# Mutating a nanobody against an archaeal DUF5678 protein

A phenylalanine on a helix, one turn from a tyrosine, lay beneath all three complementarity-determining regions (CDRs) of the starting nanobody. It belonged to the target, a DUF5678 domain-containing protein from Thermoplasmatales archaeon I-plasma, possibly represented here by a single domain. All structures and binding effects below came from computation, not experiment.

Target sequence: MTMQIPLEVLEDFTEYAKNAEYANSIYQELKGHVGYFVAIAEGRILGYSSDKEELTEKFGNIKGVYIDLITPENLIWIL

Starting nanobody: QVQLQESGGGVVGPGGSLRLACAFSGRKFSDYFAAWFRQTPGEERDFVAAISPSGDKASYGDFVEGRFTITRDNAKNTVNLQMNFLKPEDTADYYCAAFTVDLSGSVYDYWGQGTQVTVSS

Modelled complex:
Amino acid sequence: MTMQIPLEVLEDFTEYAKNAEYANSIYQELKGHVGYFVAIAEGRILGYSSDKEELTEKFGNIKGVYIDLITPENLIWIL
Amino acid sequence: QVQLQESGGGVVGPGGSLRLACAFSGRKFSDYFAAWFRQTPGEERDFVAAISPSGDKASYGDFVEGRFTITRDNAKNTVNLQMNFLKPEDTADYYCAAFTVDLSGSVYDYWGQGTQVTVSS
């Protein structure tokens, strides 16, 4: 059985996944902001804030925008 | 292994409300999108709602028309569906799902067993 997600929703979630993976790939930059929220879209950092609502208000309408708390668990280790 | 367990289904009159809950276990819940689907006999599963891993983005099927709200609590590993202004056509089995989406747009999903919602006069 195939999950039947509307195409525009799947596209938005796919873009979210790409931005989340980008965040993991830039661990060295993000690790200096542990405890802050970050907003990422289209493969770039849009901003940081200690206030999640500030980022959501500014960037939340961007398709596939990834907004999340920067913690060690959310990052891929680069050895 | 991922496990999903729905609860909160039941029988309600038209215009009534129900709150569905889904408990997630087995892996890190905050890595997953969560969703609700519904199915009536003889029909395909219909998309009801989905919510991003962090909870910041939610999307709804057209038939929802503002009546349902999906939420998640990553500290409690739960996802909920608040259903208001219920109509007889909302009668269905409601399924909780958790999924990931890879960079090519492929979906990898896990499903609960479903909970029945019946709206009747």
């Amino acid at each position: 059985m195939t999950m039947q997600i509307p195409l525009e929703v799947l596209e938005d979630f796919t873009e979210y996944a790409k931005n989340a993976e980008y965040a993991n790939s830039i661990y060295q930059e993000l690790k200096g902001h542990v405890g802050y929220f970050v907003a990422i879209a289209e493969g770039r950092i849009l901003g940081y804030s200690s206030d999640k609502e500030e980022l959501t208000e500014k960037f939340g309408n961007i398709k596939g925008v990834y907004i999340d708390l920067i913690t060690p668990e959310n990052l891929i280790w680069i050895l | 292994q991922v496990q999903l367990q729905e609860s909160g289904g039941g029988v309600v009159g038209p215009g009534g409300s129900l709150r569905l809950a889904c408990a997630f276990s087995g892996r890190k819940f905050s890595d997953y999108f969560a969703a609700w689907f519904r199915q009536t006999p003889g029909e395909e599963r219909d998309f009801v709602a989905a919510i991003s891993p962090s909870g910041d983005k939610a999307s709804y099927g057209d038939f929802v028309e503002g009546r349902f709200t999906i939420t998640r609590d990553n500290a409690k590993n739960t996802v909920n569906l608040q259903m208001n202004f219920l109509k007889p056509e909302d009668t269905a089995d409601y399924y909780c799902a958790a999924f990931t989406v890879d960079l090519s747009g492929s979906v990898y999903d896990y499903w609960g067993q479903g909970t029945q919602v019946t709206v009747s006069s």

Numbering runs sequentially along each chain, without an antibody scheme. Mutated residues always belong to the nanobody, and the residues they touch belong to the target. Each mutant was built from and compared with the parent sequence, meaning the best design up to that point.

## D31R and S52N

Asp31 in CDR1 had no stable contact, while Ser52 in CDR2 lay against target Tyr16. The mutant was predicted to improve binding and became the parent sequence. Arg31 grazed Trp77 and Ile78, and Asn52 stayed on Tyr16. Arginine's longer reach may have helped, but these modest changes did not clearly explain the gain.

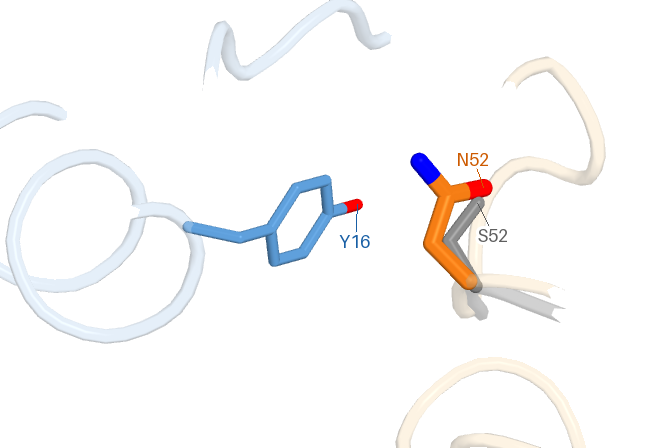
S52N beside target Tyr16, with the old side chain in gray, the new one in orange and target residues in blue. Throughout, dashed lines are the polar contacts of just the one model drawn; the text goes by what most predictions agree on, which may be fewer bonds.

## N52W, S59W and F99K

Asn52 touched target Tyr16, Ser59 touched Val9, and Phe99 in CDR3 covered Ile5 and Phe13. This mutant scored far below the parent sequence. The nanobody shifted, with Trp52 meeting Asp12, Tyr16 and Gly64, and Trp59 meeting Glu8, Val9 and Asp12. Lys99 lay among Met3, Ile5 and Phe13, probably a costly place for a charge, though the bulky tryptophans could also have contributed.

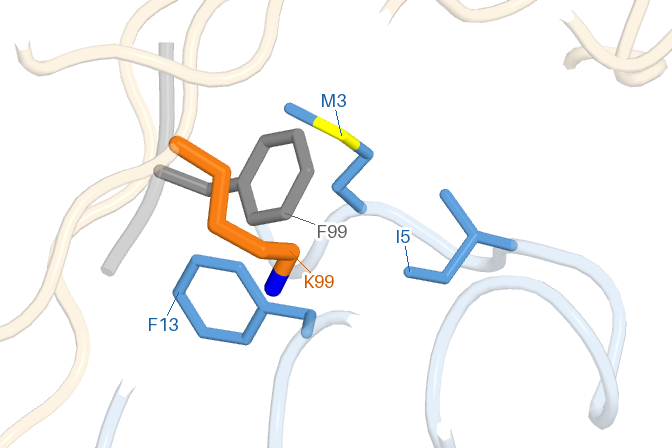
F99K with target Met3, Ile5 and Phe13.

## P53Y and L103Y

Pro53 in CDR2 rested on target Tyr16, and Leu103 in CDR3 on Ala17 and Lys18. Placing tyrosine at both was predicted to impair binding. Tyr53 reached Phe13, Tyr16 and Ala17, while Tyr103 only brushed Glu21. The nanobody moved and its Phe33 left target Tyr16, suggesting that the new rings disturbed the existing fit.

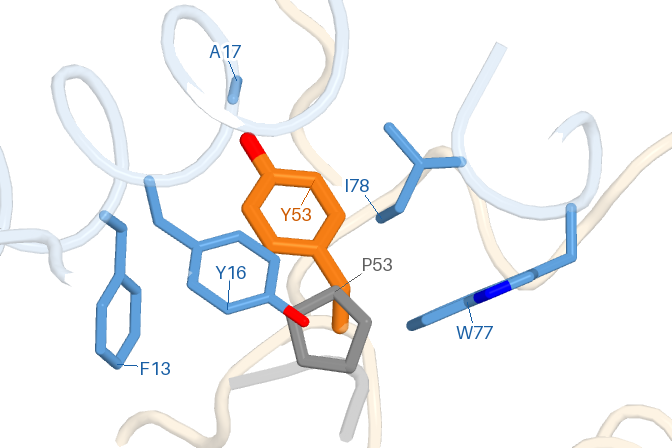
P53Y with target Phe13, Tyr16, Ala17, Trp77 and Ile78.

## S54G, D56Y and V101I

In CDR2, Ser54 skimmed target Tyr16, Lys52 and Ile67, and Asp56 leaned on Lys52. Val101 in CDR3 touched Leu10 and Thr14. The mutant scored above the parent sequence and replaced it, carrying all three mutations forward.

Tyr56 packed against Thr56 and Ile67 and hydrogen-bonded to the backbone of Val65 and Ile67. The Gly54 backbone bonded to Lys52, and Ile101 settled on Phe13 and Thr14. Tyrosine plausibly suited this patch because it pairs a nonpolar ring with a hydroxyl that can engage backbone groups, although its share of the gain was not isolated.

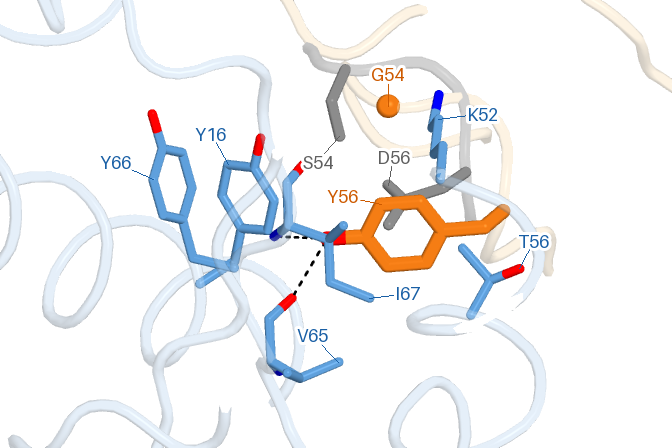
D56Y and S54G with target Tyr16, Lys52, Thr56, Val65, Tyr66 and Ile67.

## K57S and V107P

Lys57 in CDR2 formed a salt bridge with target Asp12, and Val107 in CDR3 touched Met3. Predicted binding was essentially unchanged, so the parent sequence stayed. Ser57 hydrogen-bonded to Asp12 and Pro107 lost steady contact, while the nanobody's Ile101 and Leu103 picked up target Ala17. Either the original contacts mattered little or the new ones compensated.

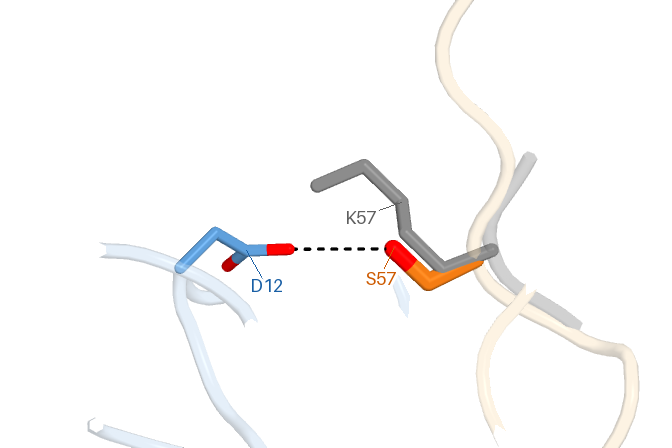
K57S beside target Asp12.

## N52M, P53L and A97Y

Asn52 now sat on target Phe13, Pro53 lay on Tyr16, and Ala97 in CDR3 just reached Met3. Enlarging all three was predicted to impair binding severely. Met52 touched Phe13 and Tyr16, Leu53 touched Tyr16 and Ile78, and Tyr97 met Ile5. However, the nanobody's Tyr56 lost its packing on target Thr56 and its bond to Ile67, so the added bulk may have unseated CDR2.

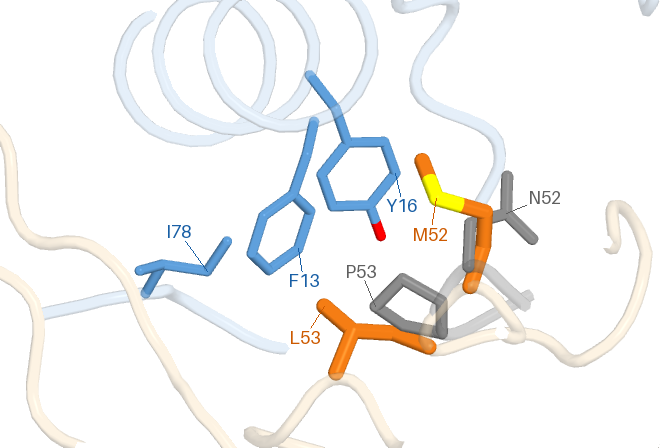
N52M and P53L with target Phe13, Tyr16 and Ile78.

## P53L and F99M

Pro53 contacted target Tyr16, and Phe99 spanned Met3, Ile5 and Phe13. The pair scored far below the parent sequence. Met99 kept the same partners and Leu53 added Phe13, but the nanobody's Phe33 and Ala50 lost target Tyr16 and Phe13, respectively. Both replacements were hydrophobic, suggesting that the shape or rigidity of the original rings also mattered.

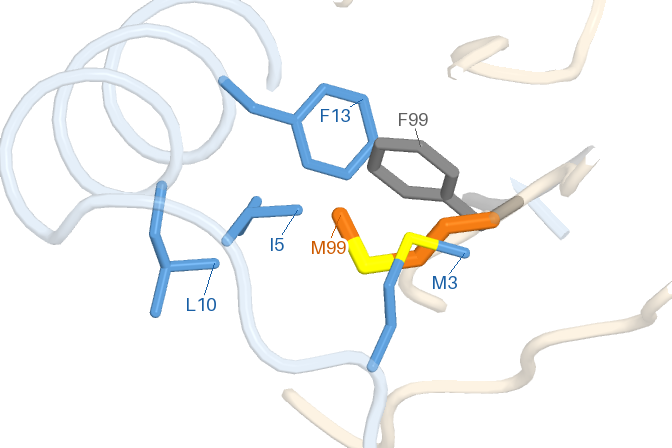
F99M with target Met3, Ile5, Leu10 and Phe13.

## F33H, I51K and D109I

Phe33 in CDR1 bridged target Phe13 and Tyr16, Ile51 in CDR2 grazed Phe13, and Asp109 in CDR3 touched Met3. A large impairment of binding was predicted. His33 retained only Phe13, Lys51 had no stable partner, and Ile109 stayed on Met3. The nanobody's Phe99 also lost target Met3 and Ile5. Making positions 33 and 51 more polar may have loosened the hydrophobic center.

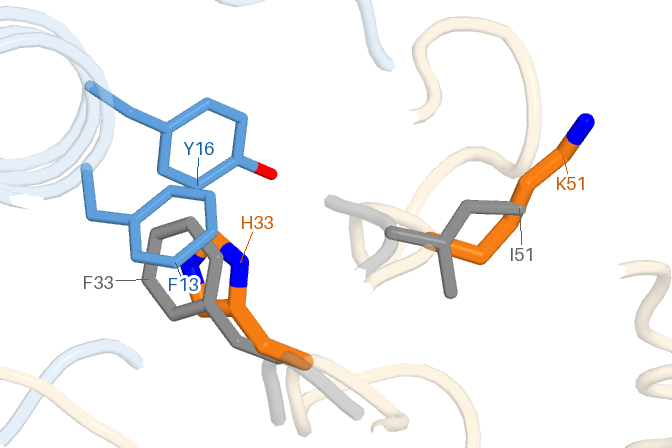
F33H and I51K with target Phe13 and Tyr16.

## A50I and Y56I

Ala50 in CDR2 lay against target Phe13, while Tyr56 combined packing on Thr56 and Ile67 with its backbone hydrogen bonds. The double isoleucine mutant scored far below the parent sequence. Ile50 touched Val9 and Phe13, and Ile56 touched Lys52, Thr56 and Ile67. Without a hydroxyl, Ile56 could not keep the hydrogen bonds, a likely cost to which crowding at position 50 may have added.

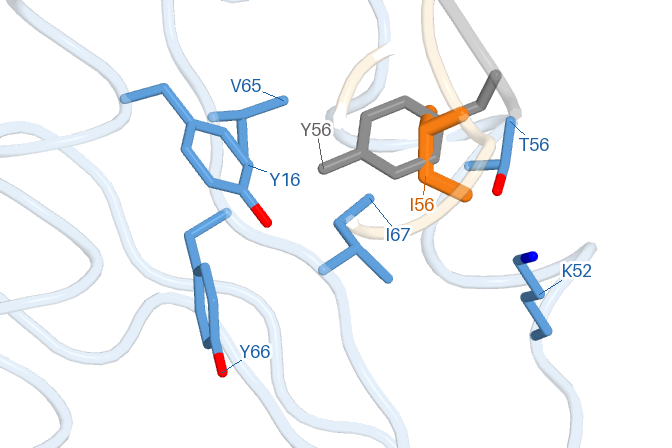
Y56I with target Tyr16, Lys52, Thr56, Val65, Tyr66 and Ile67.

## N52D, Y56I and L103W

Asn52 touched target Phe13, Tyr56 held the patch around Ile67, and Leu103 lay on Lys18 and Glu21. These mutations were predicted to impair binding. Asp52 contacted Phe13 and Tyr16, Trp103 only skimmed Lys18, and Ile56 packed on Gly60 and Ile67 without hydrogen bonds. The loss was smaller than when Y56I accompanied A50I, so the companion mutations evidently mattered too.

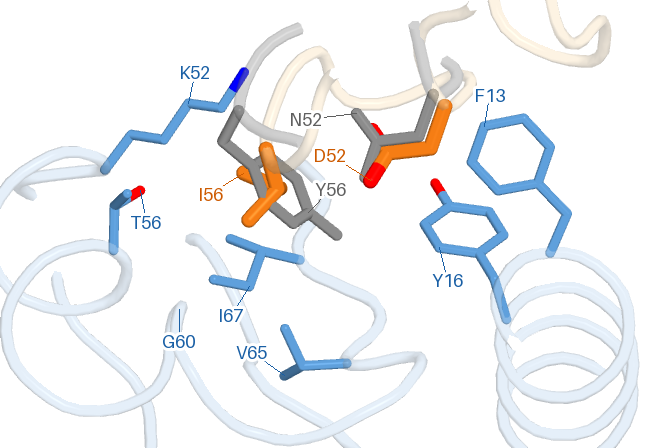
Y56I and N52D with target Phe13, Tyr16, Lys52, Thr56, Gly60, Val65 and Ile67.

## S30G, Y56R and L103F

Ser30 in CDR1 had no lasting contact, Tyr56 bonded to target Val65 and Ile67, and Leu103 touched Lys18 and Glu21. The combination scored far below the parent sequence. Gly30 remained free, Phe103 kept only Lys18, and Arg56 merely packed on Ile67. Arginine can donate hydrogen bonds, but its flexible chain apparently did not reproduce tyrosine's geometry.

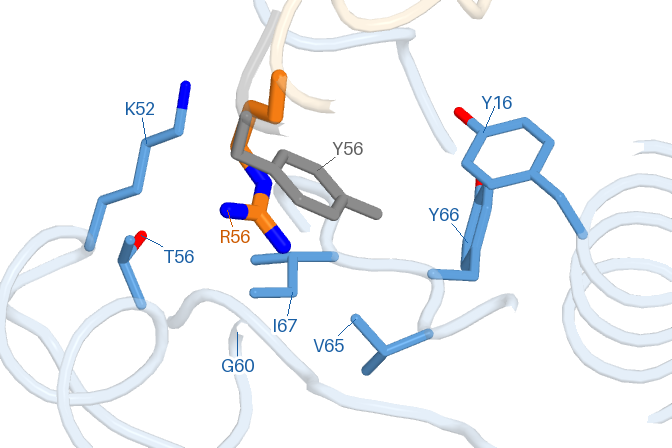
Y56R with target Tyr16, Lys52, Thr56, Gly60, Val65, Tyr66 and Ile67.

## R31K, Y56N and D109Y

Arg31 by now packed on target Trp77 and bonded to the Glu73 backbone. Tyr56 engaged Thr56, Val65 and Ile67, and Asp109 touched Met3. The mutant was predicted to impair binding. Lys31 switched to Asn74, and Tyr109 bonded to the Ile5 backbone. Asn56 kept the Val65 bond and Ile67 packing, perhaps only a partial substitute for tyrosine. The nanobody's Lys57 also lost its salt bridge, and Phe99 and Val107 left target Met3.

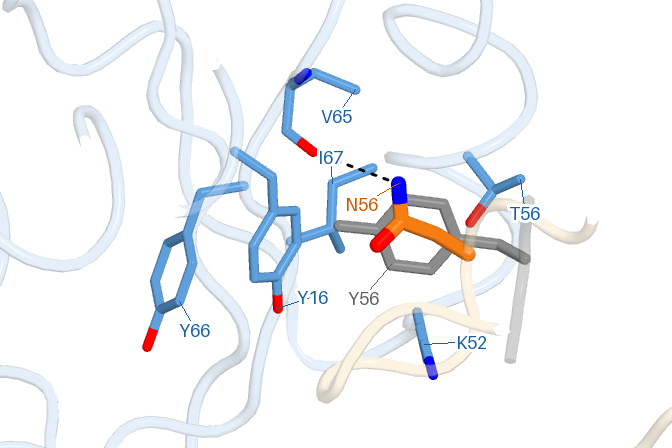
Y56N with target Tyr16, Lys52, Thr56, Val65, Tyr66 and Ile67.

## Y56R and V107T

Tyr56 lay on target Thr56 and Ile67, and Val107 on Met3. Their replacements scored far below the parent sequence. Arg56 bonded to the Gly60 backbone instead, Thr107 brushed Met3 and Leu10, and the nanobody's Gly54 lost its bond to target Lys52. Because position 107 had tolerated proline alongside K57S, Y56R was the likelier cause.

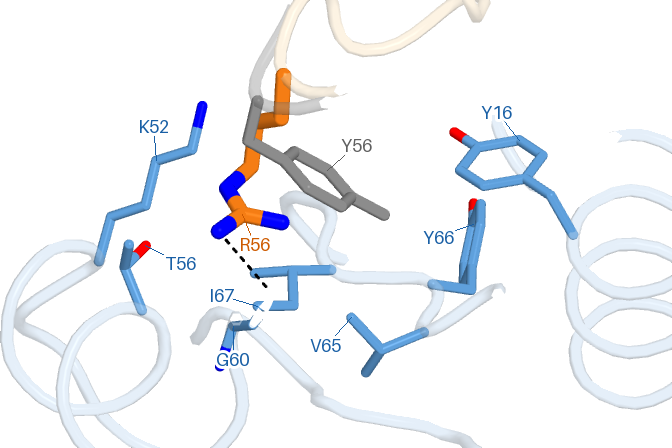
Y56R with target Lys52, Thr56, Gly60, Val65 and Ile67 among the nearby residues.

## F33L, Y56R and D109N

Phe33 covered target Phe13 and Tyr16, Tyr56 gripped the Val65 and Ile67 backbone, and Asp109 met Met3. This set was predicted to impair binding greatly. The nanobody shifted, leaving Leu33 on Val9 and Phe13, Arg56 on Thr56 and Gly60, and Asn109 barely reaching Met1 and Thr2. Removing both aromatic rings probably weakened two anchoring points at once.

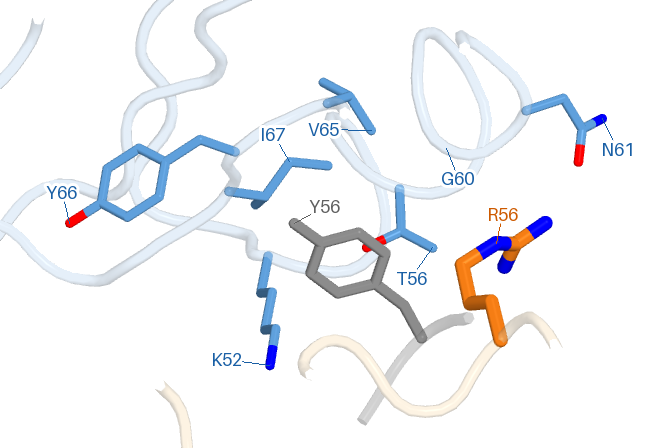
Y56R with target Lys52, Thr56, Gly60, Asn61, Val65, Tyr66 and Ile67.

## S30I, P53G and G105P

Ser30 lacked a steady partner, Pro53 rested on target Tyr16, and Gly105 in CDR3 grazed Leu10 and Thr14. The mutant fell far below the parent sequence. Ile30 gained packing on Asp68 and bonded through its backbone to Tyr16, but Gly53 scarcely touched Tyr16 and Pro105 had no stable contact. Since glycine frees a backbone and proline restricts it, both loops may have been reshaped.

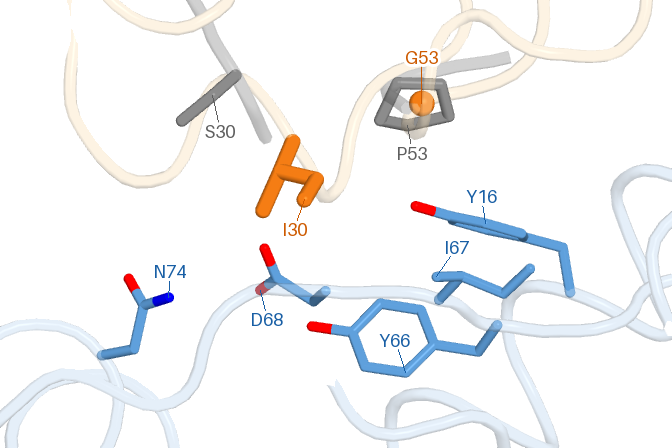
S30I and P53G with target Tyr16, Tyr66, Ile67, Asp68 and Asn74.

## K28M, P53I and A97W

Lys28 in CDR1 no longer had a stable contact, Pro53 touched target Tyr16, and Ala97 skimmed Met3. The prediction was for severely impaired binding. Met28 reached Leu79, Ile53 touched Tyr16 and Trp77, and Trp97 met Ile5. The nanobody moved, pulling its Ala50, Ser59 and Phe99 off target Phe13, Val9 and Met3, respectively. The new contacts apparently came at the expense of the central fit.

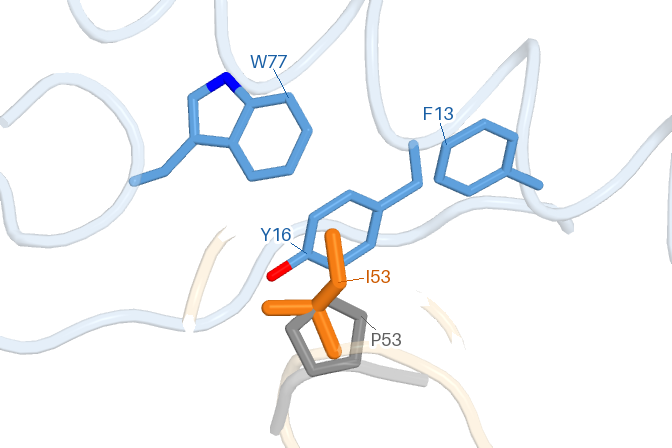
P53I with target Phe13, Tyr16 and Trp77.

## I101Y and L103I

Ile101 sat on target Phe13 and Thr14, and Leu103 on Lys18 and Glu21. This mutant scored below the parent sequence. Tyr101 moved to Ala17 and Trp77, and Ile103 also turned to Trp77. CDR3 thus gave up several helix contacts, which the new packing seemingly did not repay.

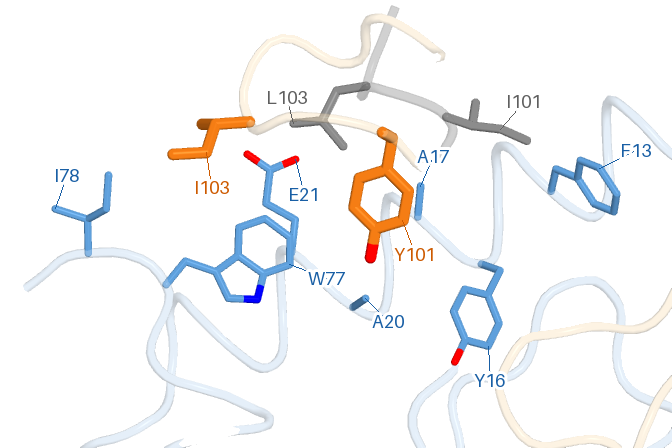
I101Y and L103I with target Phe13, Tyr16, Ala17, Ala20, Glu21, Trp77 and Ile78.

## G54R and S59R

The Gly54 backbone bonded to target Lys52, and Ser59 touched Val9. The two arginines were predicted to impair binding. Arg54 formed a salt bridge with Asp68, and Arg59 formed one with Asp12 while touching Val9 and Phe13. Yet the Lys52 bond disappeared, and the nanobody's Tyr56 left target Thr56. Salt bridges compete with hydration and may have offered too little in exchange.

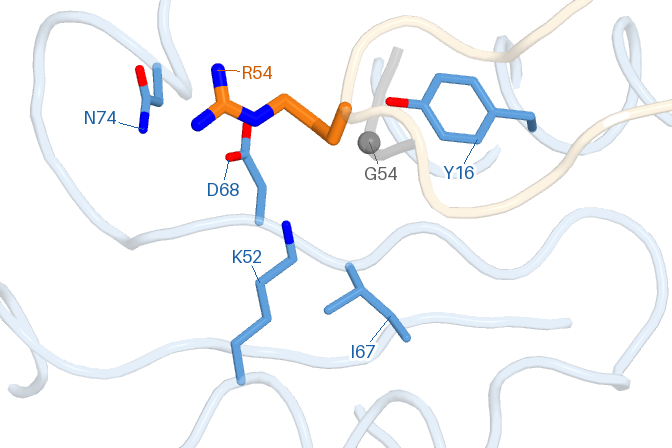
G54R with target Tyr16, Lys52, Ile67, Asp68 and Asn74.

## The best design

The best design carried D31R, S52N, S54G, D56Y and V101I. It scored far above the starting nanobody, and its interface was predicted with confidence.

Final nanobody: QVQLQESGGGVVGPGGSLRLACAFSGRKFSRYFAAWFRQTPGEERDFVAAINPGGYKASYGDFVEGRFTITRDNAKNTVNLQMNFLKPEDTADYYCAAFTIDLSGSVYDYWGQGTQVTVSS

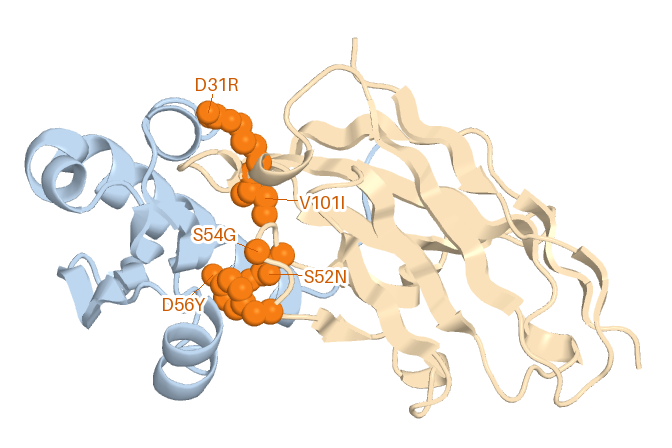
The final complex, with the target in pale blue, the nanobody in pale orange and side chains that differ from the start as orange spheres.

## What this target wants from a binder

The predictions favored a close, largely nonpolar fit around target Phe13 and Tyr16. On the nanobody, that meant aromatic Phe33 and Phe99, small Ala50, compact Asn52, rigid Pro53, and aliphatic Ile101 and Leu103 along the target's helix. Framework residues Phe37, Arg45, Phe47 and Trp111 covered the target's N-terminal segment, although they were never varied.

Beside this center, the models favored tyrosine at nanobody position 56, packing on target Thr56 and Ile67 while bonding to the Val65 and Ile67 backbone. Gly54 added a bond to target Lys52, and Arg31 reached target Glu73 and Trp77. Positions 57 and 107 appeared more forgiving.

Every mutant that replaced Phe33, Pro53, Tyr56 or Phe99 scored lower, as did those with added bulk at positions 50, 59 or 97. Since mutations always came in groups, these are patterns and not isolated effects. The predictions favored keeping those rings, avoiding charge in the hydrophobic center, and avoiding new contacts that displace the existing fit.